# Fitting a minibinder to elongation factor Ts

A phenylalanine juts from a helix near the C-terminal end of the target, bacterial elongation factor Ts, and two helices of an 88-residue minibinder close around it. All structures and binding changes here are computed from modelled interfaces, not measured.

Target: MLRLVAKIGENINIRRIAVLEGDVLGSYQHGARIGVLVAAKGADEELVKQLAMHVAASKPEFVKPEDVSAEVVEKEYQVQLDIAMQSGKPKEIAEKMVEGRMKKFTGEVSLTGQPFVMEPSKSVGQLLKEHNADVTGFIRFEVGEGIEKVETDFAAEVAAMSKQF

Starting binder: SHLSPAFVLQVIQSFAEILRELMPSFEERRRRGFSEEEIREIMEEIRREYASTFREGLMKFHRGEISEEEIGRELERKYEEIVEKYSQ

In silico complex, binder last:
């Protein structure tokens, strides 16, 4: 099971996607080159399509800020601390600056922390809460050449088979 | 009924992982003189094998013969078979 959950193109530990009965699979294709699949709970087809369009545009790497791996958080923390310490500020001040930067960072790379592209005054997390919905996973792919084309052809084939039955 | 969307995403991601795991083998083939078209043909063969296993599992699932988890186990076996076969 765990080997079936991996983040494409990065050397990242396998992430488990929760399996929920009643989930909706949404899709969005932007031209011939960008595709998105979104798995969501409690969302109707219009909402899940809008979430897929958002993922296509905003390119989140994680679903939620808490999903950002400890390794990624630690690496970014150290980079930000080094920068803040070089500004000449006392360590306690630099650490507080880094805390704010880390919250911003994890929010920016996560779907739920991002401003919703169709209504940027609210976050995707707020949008989901308003609909009593949750996103359980997503894949964003760009059709390239070689390996990327083969990967996207497989994704399209599997998605189509799953909807047909 | 139907497969959960999260499982469908897992299946899709596992194929990408197969190809990633085989990247050193593809690079070794390039060093030995394989063309990009020859390597692409191997990737397409892998795609067909893995998709065929999924399709057979999905058909059995819809007939009530196996569970979603059992499809996962069949795919895990095929995953290992493919990696072993094409790493040589």
């Amino acid at each position: 099971m765990l080997r079936l959950v991996a983040k494409i193109g990065e050397n990242i530990n396998i992430r488990r996607i929760a399996v929920l009965e009643g989930d909706v699979l949404g899709s969005y294709q932007h031209g011939a080159r960008i595709g998105v699949l979104v798995a969501a709970k409690g969302a109707d087809e219009e909402l899940v399509k809008q979430l897929a369009m958002h993922v296509a545009a905003s390119k989140p790497e994680f679903v939620k800020p808490e999903d950002v791996s400890a390794e990624v958080v630690e690496k970014e923390y150290q980079v930000q601390l080094d920068i803040a310490m070089q500004s000449g500020k006392p360590k306690e001040i630099a650490e507080k600056m880094v805390e704010g930067r880390m919250k911003k960072f994890t929010g920016e790379v996560s779907l739920t922390g991002q401003p919703f592209v169709m209504e940027p005054s609210k976050s995707v997390g707020q949008l989901l809460k308003e609909h009593n919905a949750d996103v359980t996973g997503f894949i964003r792919f760009e059709v390239g050449e070689g390996i990327e084309k083969v990967e996207t052809d497989f994704a399209a084939e599997v998605a189509a088979m799953s909807k047909q039955f | 009924s139907h497969l959960s969307p999260a499982f469908v995403l897992q299946v899709i991601q596992s194929f990408a992982e197969i190809l990633r795991e085989l990247m050193p083998s593809f690079e070794e083939r390039r060093r030995r003189g394989f063309s990009e078209e020859e390597i692409r043909e191997i990737m397409e063969e892998i795609r067909r094998e893995y998709a065929s296993t999924f399709r057979e599992g999905l058909m059995k699932f819809h007939r009530g013969e196996i569970s979603e988890e059992e499809i996962g186990r069949e795919l895990e076996r095929k995953y290992e078979e493919i990696v072993e076969k094409y790493s040589q």

Each mutant is compared with the baseline, the best design so far. Residues belong to the binder unless marked as the target's.

## Mutant 1

True or false: histidine 2 to phenylalanine, valine 11 to leucine and phenylalanine 15 to tyrosine weaken binding.

Prediction: True, greatly, and no reliable pose emerges. In the baseline, Val11 and Phe15 both press against target Phe154. Larger side chains may crowd this patch, though the cause is uncertain.

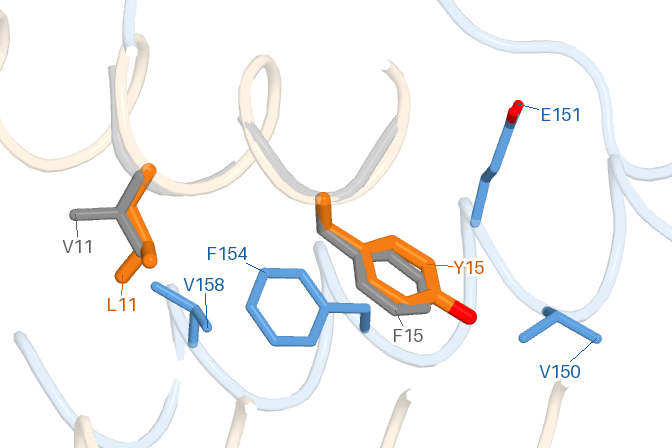
Phenylalanine 15 to tyrosine and valine 11 to leucine, overlaid on the earlier pose near target Phe154, with old side chains gray, new ones orange and target residues blue. Only one of the repeated predictions is pictured each time, with dashes for its possible hydrogen bonds; the text goes by what most predictions agree on, which may be fewer bonds.

## Mutant 2

Which binds more strongly, the baseline or arginine 47 to glutamate with glutamate 68 to lysine?

Prediction: The baseline. Arg47 forms a salt bridge with target Glu157, whereas Glu47 puts like charges together, a plausible cause of the loss. Lys68 reaches target Ile17, and the pose shifts.

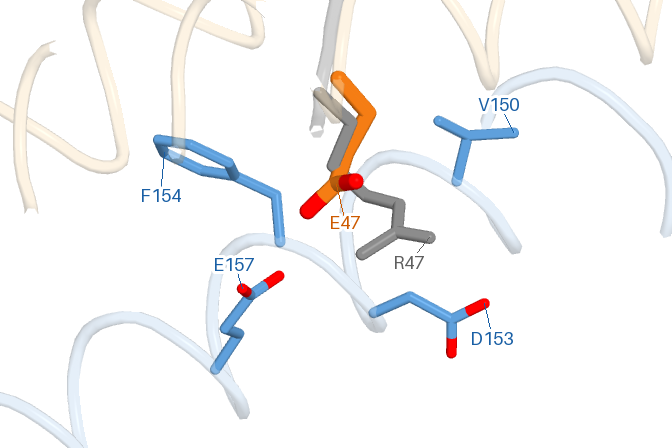
Arginine 47 to glutamate beside target Phe154 and Glu157.

## Mutant 3

What happens to binding with arginine 20 to lysine and tyrosine 79 to phenylalanine?

Prediction: It probably stays level, and the baseline is kept. Both mutations are conservative: position 20 has no lasting target contact either way, and Phe79 only grazes target Leu4.

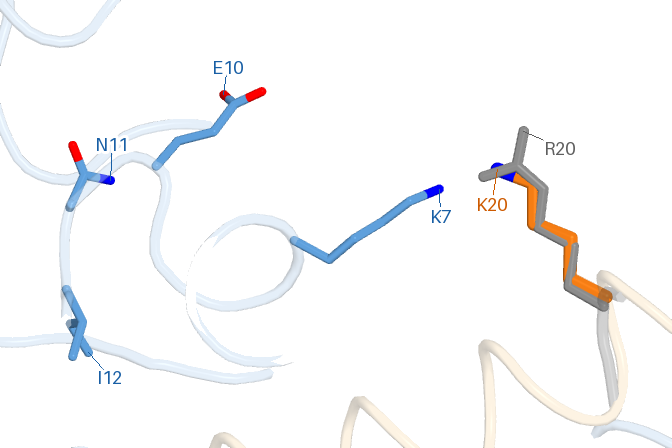
Arginine 20 to lysine, with target Lys7 and Glu10.

## Mutant 4

True or false: with proline 5 to alanine and alanine 6 to serine, the binder no longer binds as well.

Prediction: False; it binds better and becomes the baseline. Ala5 keeps proline's packing and, having the backbone NH that proline lacks, hydrogen-bonds to target Asp23. Where Ala6 made little contact, Ser6 bonds to that aspartate and the backbone of target Ala18 and Leu20. Together they probably anchor the start of helix 1.

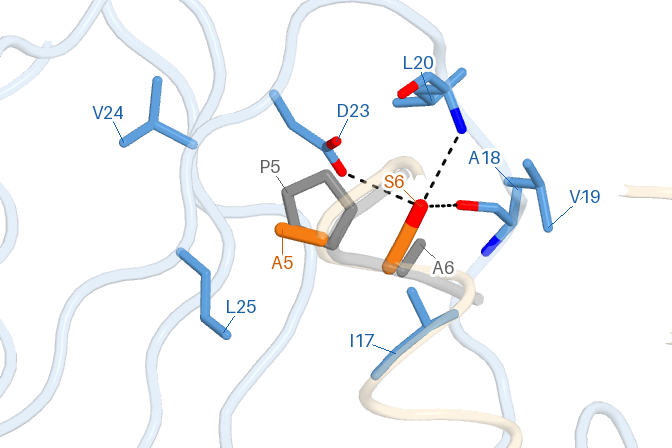
Proline 5 to alanine and alanine 6 to serine near target Ala18, Leu20 and Asp23.

## Mutant 5

Rank serine 4 to aspartate, phenylalanine 15 to methionine and glutamate 76 to glycine against the baseline: which design binds more strongly?

Prediction: The baseline. In a shifted pose, Asp4 brings negative charge near target Asp23, and Met15 keeps target Phe154 but loses target Val150 and Glu151. Gly76 gives up hydrogen bonds to the target's N-terminal backbone. Each could contribute.

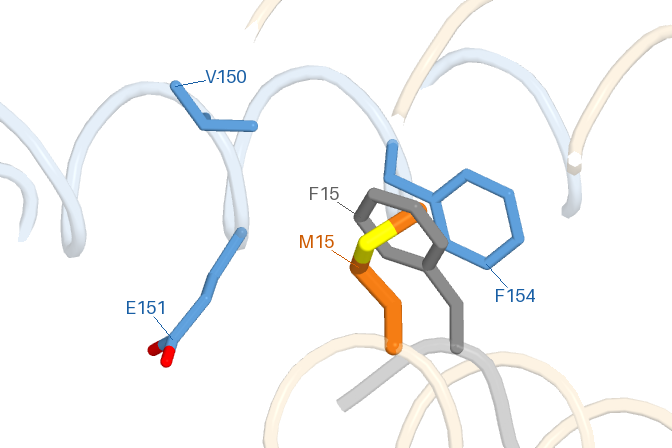
Phenylalanine 15 to methionine, with target Val150, Glu151 and Phe154.

## Mutant 6

What happens when the binder carries histidine 2 to arginine and arginine 47 to isoleucine?

Prediction: Binding probably deteriorates sharply. Arg2 loses histidine's hydrogen bond to the backbone of target Phe165. Short, uncharged Ile47 retains only target Val150, surrendering the salt bridge and the packing against target Asp153 and Phe154.

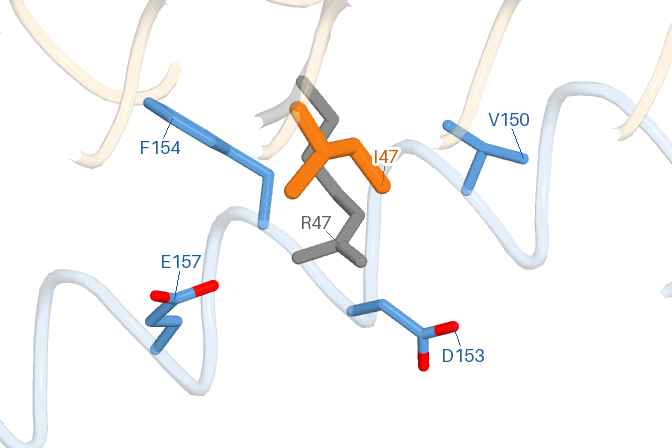
Arginine 47 to isoleucine, with target Val150, Phe154 and Glu157.

## Mutant 7

True or false: alanine 5 to serine with glutamate 76 to lysine weakens binding.

Prediction: True. Ser5 adds a hydrogen bond to target Asp23 but loses packing against target Val24. Lys76 drops glutamate's bonds to the target's N-terminal backbone. The new bond apparently cannot offset these losses.

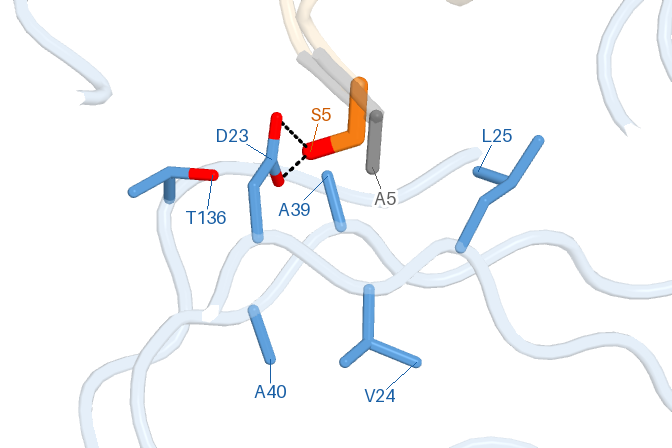
Alanine 5 to serine near target Asp23 and Val24.

## Mutant 8

Which binds more strongly, the baseline or serine 6 to tyrosine with glutamate 17 to aspartate and arginine 47 to tyrosine?

Prediction: The baseline, by far; the mutant cannot be placed reliably. Glu17 hardly touched the target, so the likelier causes are bulky rings replacing Ser6's hydrogen-bonding side chain and Arg47's charge.

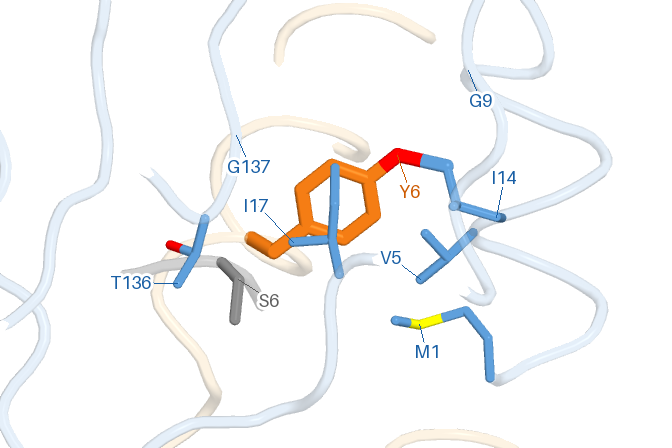
Serine 6 to tyrosine, with target Ile17 and Thr136.

## Mutant 9

What do glutamine 10 to arginine and phenylalanine 54 to tyrosine do to binding?

Prediction: It probably falls steeply, and the binder docks differently. Gln10's bond to the backbone of target Ile17 disappears, as does Phe54's packing against target Val158 and Met161. That nonpolar patch may tolerate a hydroxyl poorly.

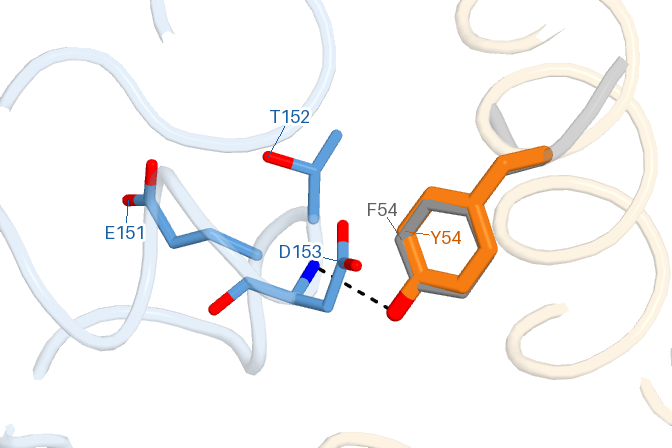
Phenylalanine 54 to tyrosine, with the old binder overlaid on the new pose and target Glu151, Thr152 and Asp153 drawn.

## Mutant 10

True or false: serine 6 to proline with tyrosine 79 to phenylalanine weakens binding.

Prediction: True, by a wide margin. Proline has neither a hydroxyl nor a backbone NH, and Ser6's hydrogen bonds vanish, along with Ala5's bond to target Asp23. Phe79 also forfeits tyrosine's bond to target Lys7.

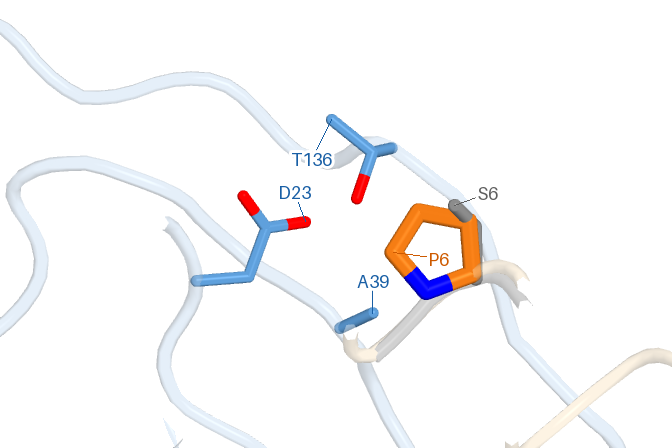
Serine 6 to proline near target Asp23, with the old binder overlaid on the new pose.

## Mutant 11

Which binds more strongly, the baseline or leucine 58 to alanine with glutamate 68 to methionine and tyrosine 79 to phenylalanine?

Prediction: The mutant appears far stronger and becomes the baseline. Nonpolar Met68 rests against target Val19, which glutamate only brushed. Ala58 keeps target Phe165 but releases target Met161, and Phe79 loses the bond to target Lys7.

The pose shifts: Ser4 now hydrogen-bonds to target Asp23, Ser6 bonds to target Thr136, and Phe7 meets target Ile17. This reseating may explain the gain, but no single mutation can be credited.

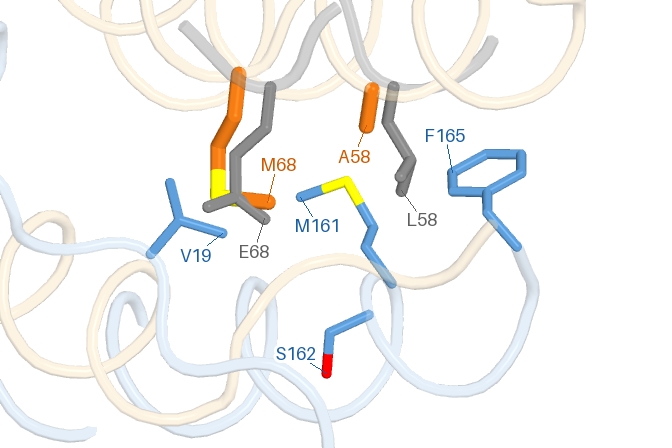
Leucine 58 to alanine and glutamate 68 to methionine, with target Val19, Met161 and Phe165.

## Mutant 12

What happens to binding with serine 4 to lysine and leucine 9 to valine?

Prediction: It probably deteriorates severely. Leu9 fills a broad hydrophobic patch including target Leu25, Leu37, Phe138 and Ile139; shorter valine reaches only the last two. Lys4 loses serine's bond to target Asp23 despite its complementary charge, and the pose moves.

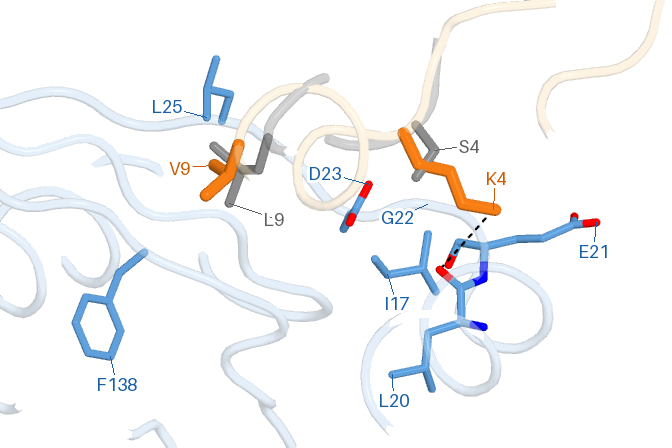
Leucine 9 to valine and serine 4 to lysine, with target Asp23, Leu25 and Phe138.

## Mutant 13

True or false: alanine 5 to proline, serine 6 to alanine and glutamate 44 to asparagine weaken binding.

Prediction: True, greatly. Positions 4, 5 and 6 all lose their hydrogen bonds to target Asp23. Asn44 removes a like charge near target Asp153, but any relief seems small beside the lost anchor.

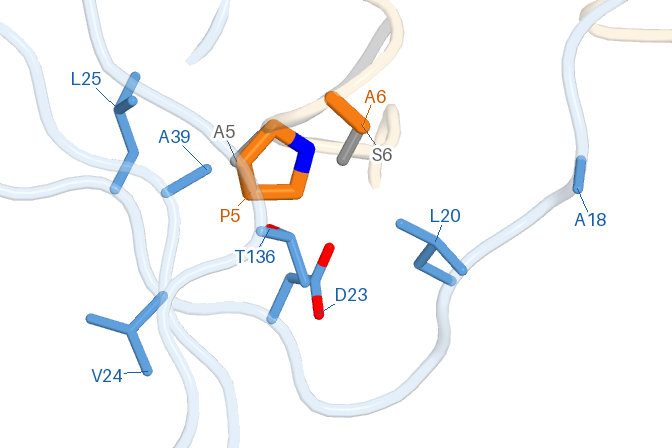
Alanine 5 to proline and serine 6 to alanine near target Asp23 and Thr136.

## Mutant 14

Rank isoleucine 12 to leucine with methionine 59 to glutamine against the baseline: which binds more strongly?

Prediction: The baseline, by far. Leu12 keeps isoleucine's partners and adds target Phe154, while Gln59 still touches target Phe165, so these contacts explain little. Altered shape or polarity may matter, and Ser4 and Gln13 lose their hydrogen bonds to the target.

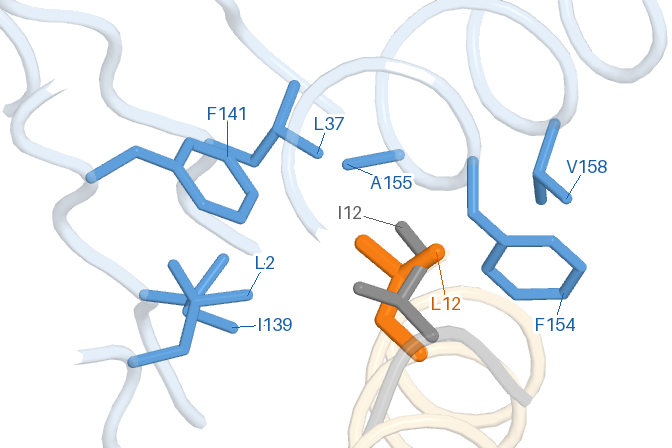
Isoleucine 12 to leucine among target Ile139, Phe154, Ala155 and Val158.

## Mutant 15

What happens when the binder carries phenylalanine 7 to tyrosine and glutamine 13 to phenylalanine?

Prediction: Binding probably drops sharply, leaving no trustworthy pose. Phe7 lay against target Ile17, and Gln13 hydrogen-bonded to the backbone of target Leu4. A phenyl ring cannot supply that bond, which is one possible cause.

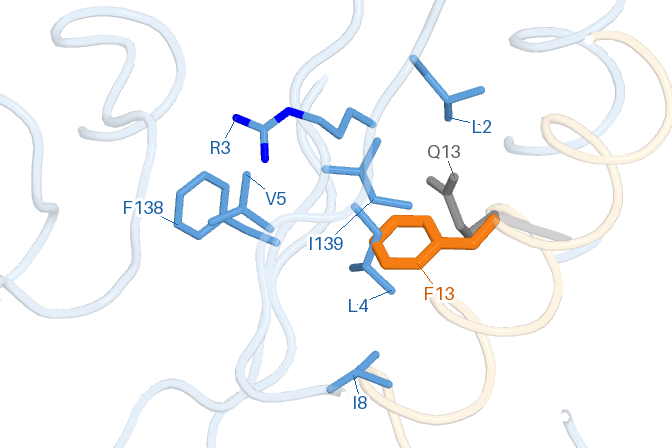
Glutamine 13 to phenylalanine, overlaid on the earlier pose near target Leu4.

## Mutant 16

True or false: with valine 11 to methionine and leucine 19 to valine, the binder binds less well.

Prediction: True, much less well. In a shifted pose, Met11 only skims target Phe154, where valine packed. Val19 keeps target Ile147 but loses target Val150. Side-chain shape seems to matter here as well as hydrophobicity.

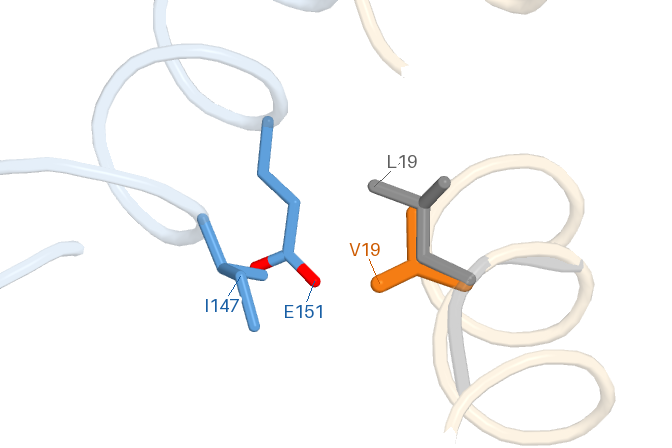
Leucine 19 to valine near target Ile147, with the old binder overlaid on the new pose.

## Mutant 17

Which binds more strongly, the baseline or methionine 43 to phenylalanine with alanine 58 to leucine?

Prediction: The baseline. Phe43 covers target Ile147 and Val150 as methionine did, and Leu58 regains target Met161. However, Leu9 and Gln13 let go of target Leu4, suggesting that added bulk on helix 2 unsettles helix 1.

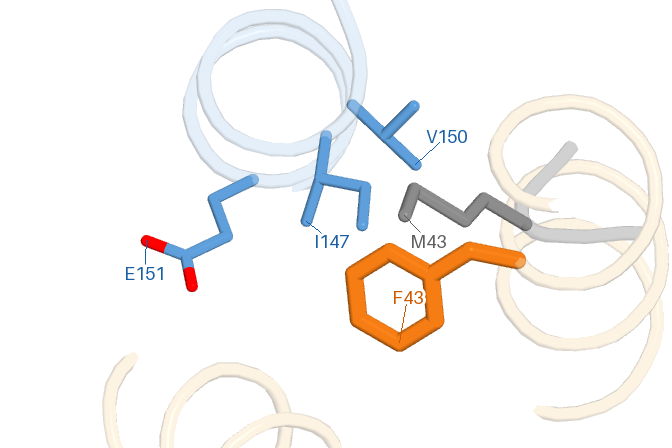
Methionine 43 to phenylalanine beside target Ile147 and Val150.

## Mutant 18

What happens to binding with alanine 5 to methionine, arginine 40 to valine and glutamate 44 to aspartate?

Prediction: It probably deteriorates greatly. Met5 adds contact with target Ser162 and Val40 with target Gly146, while Asp44 keeps a like charge near target Asp153. The cost may lie elsewhere: Ser4 loses its bond to target Asp23, and Leu9's packing and Gln13's bond with target Leu4 disappear.

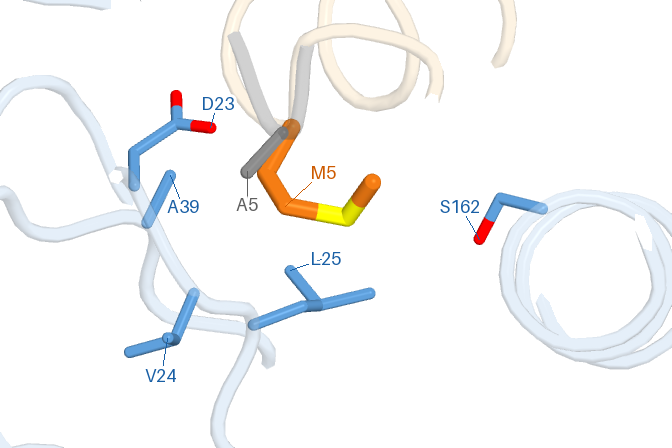
Alanine 5 to methionine near target Asp23 and Ser162.

## What does this target want?

The best design is mutant 11, predicted to bind far better than the start. It carries proline 5 to alanine, alanine 6 to serine, leucine 58 to alanine, glutamate 68 to methionine and tyrosine 79 to phenylalanine.

Final binder: SHLSASFVLQVIQSFAEILRELMPSFEERRRRGFSEEEIREIMEEIRREYASTFREGAMKFHRGEISMEEIGRELERKFEEIVEKYSQ

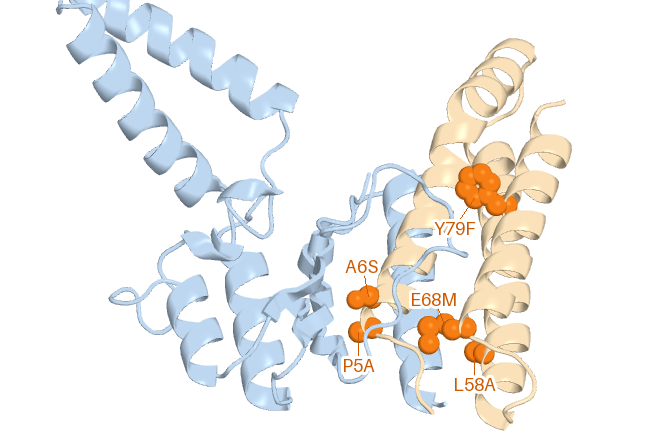
The final complex, with the target pale blue, the binder pale orange and mutated side chains as orange spheres.

The predictions favor small residues at the start of helix 1, where Ser4, Ala5 and Ser6 hydrogen-bond to target Asp23. They also favor closely fitted nonpolar side chains: Leu9 and Ile12 against the target's strands, Val11 and Phe15 around target Phe154, and Leu19 and Phe54 on either side of it along the same helical surface. Arg47 supplies a long, positive partner for target Glu157, and Gln13 a polar one for the target's backbone. Small Ala58 and nonpolar Met68 are favored in combination with Phe79.

Because mutations always come in groups, individual roles remain inferences. The predictions argue against proline or bulk at positions 5 and 6, shortening Leu9 or Leu19, removing Arg47's positive charge, and adding hydroxyls to the interface phenylalanines.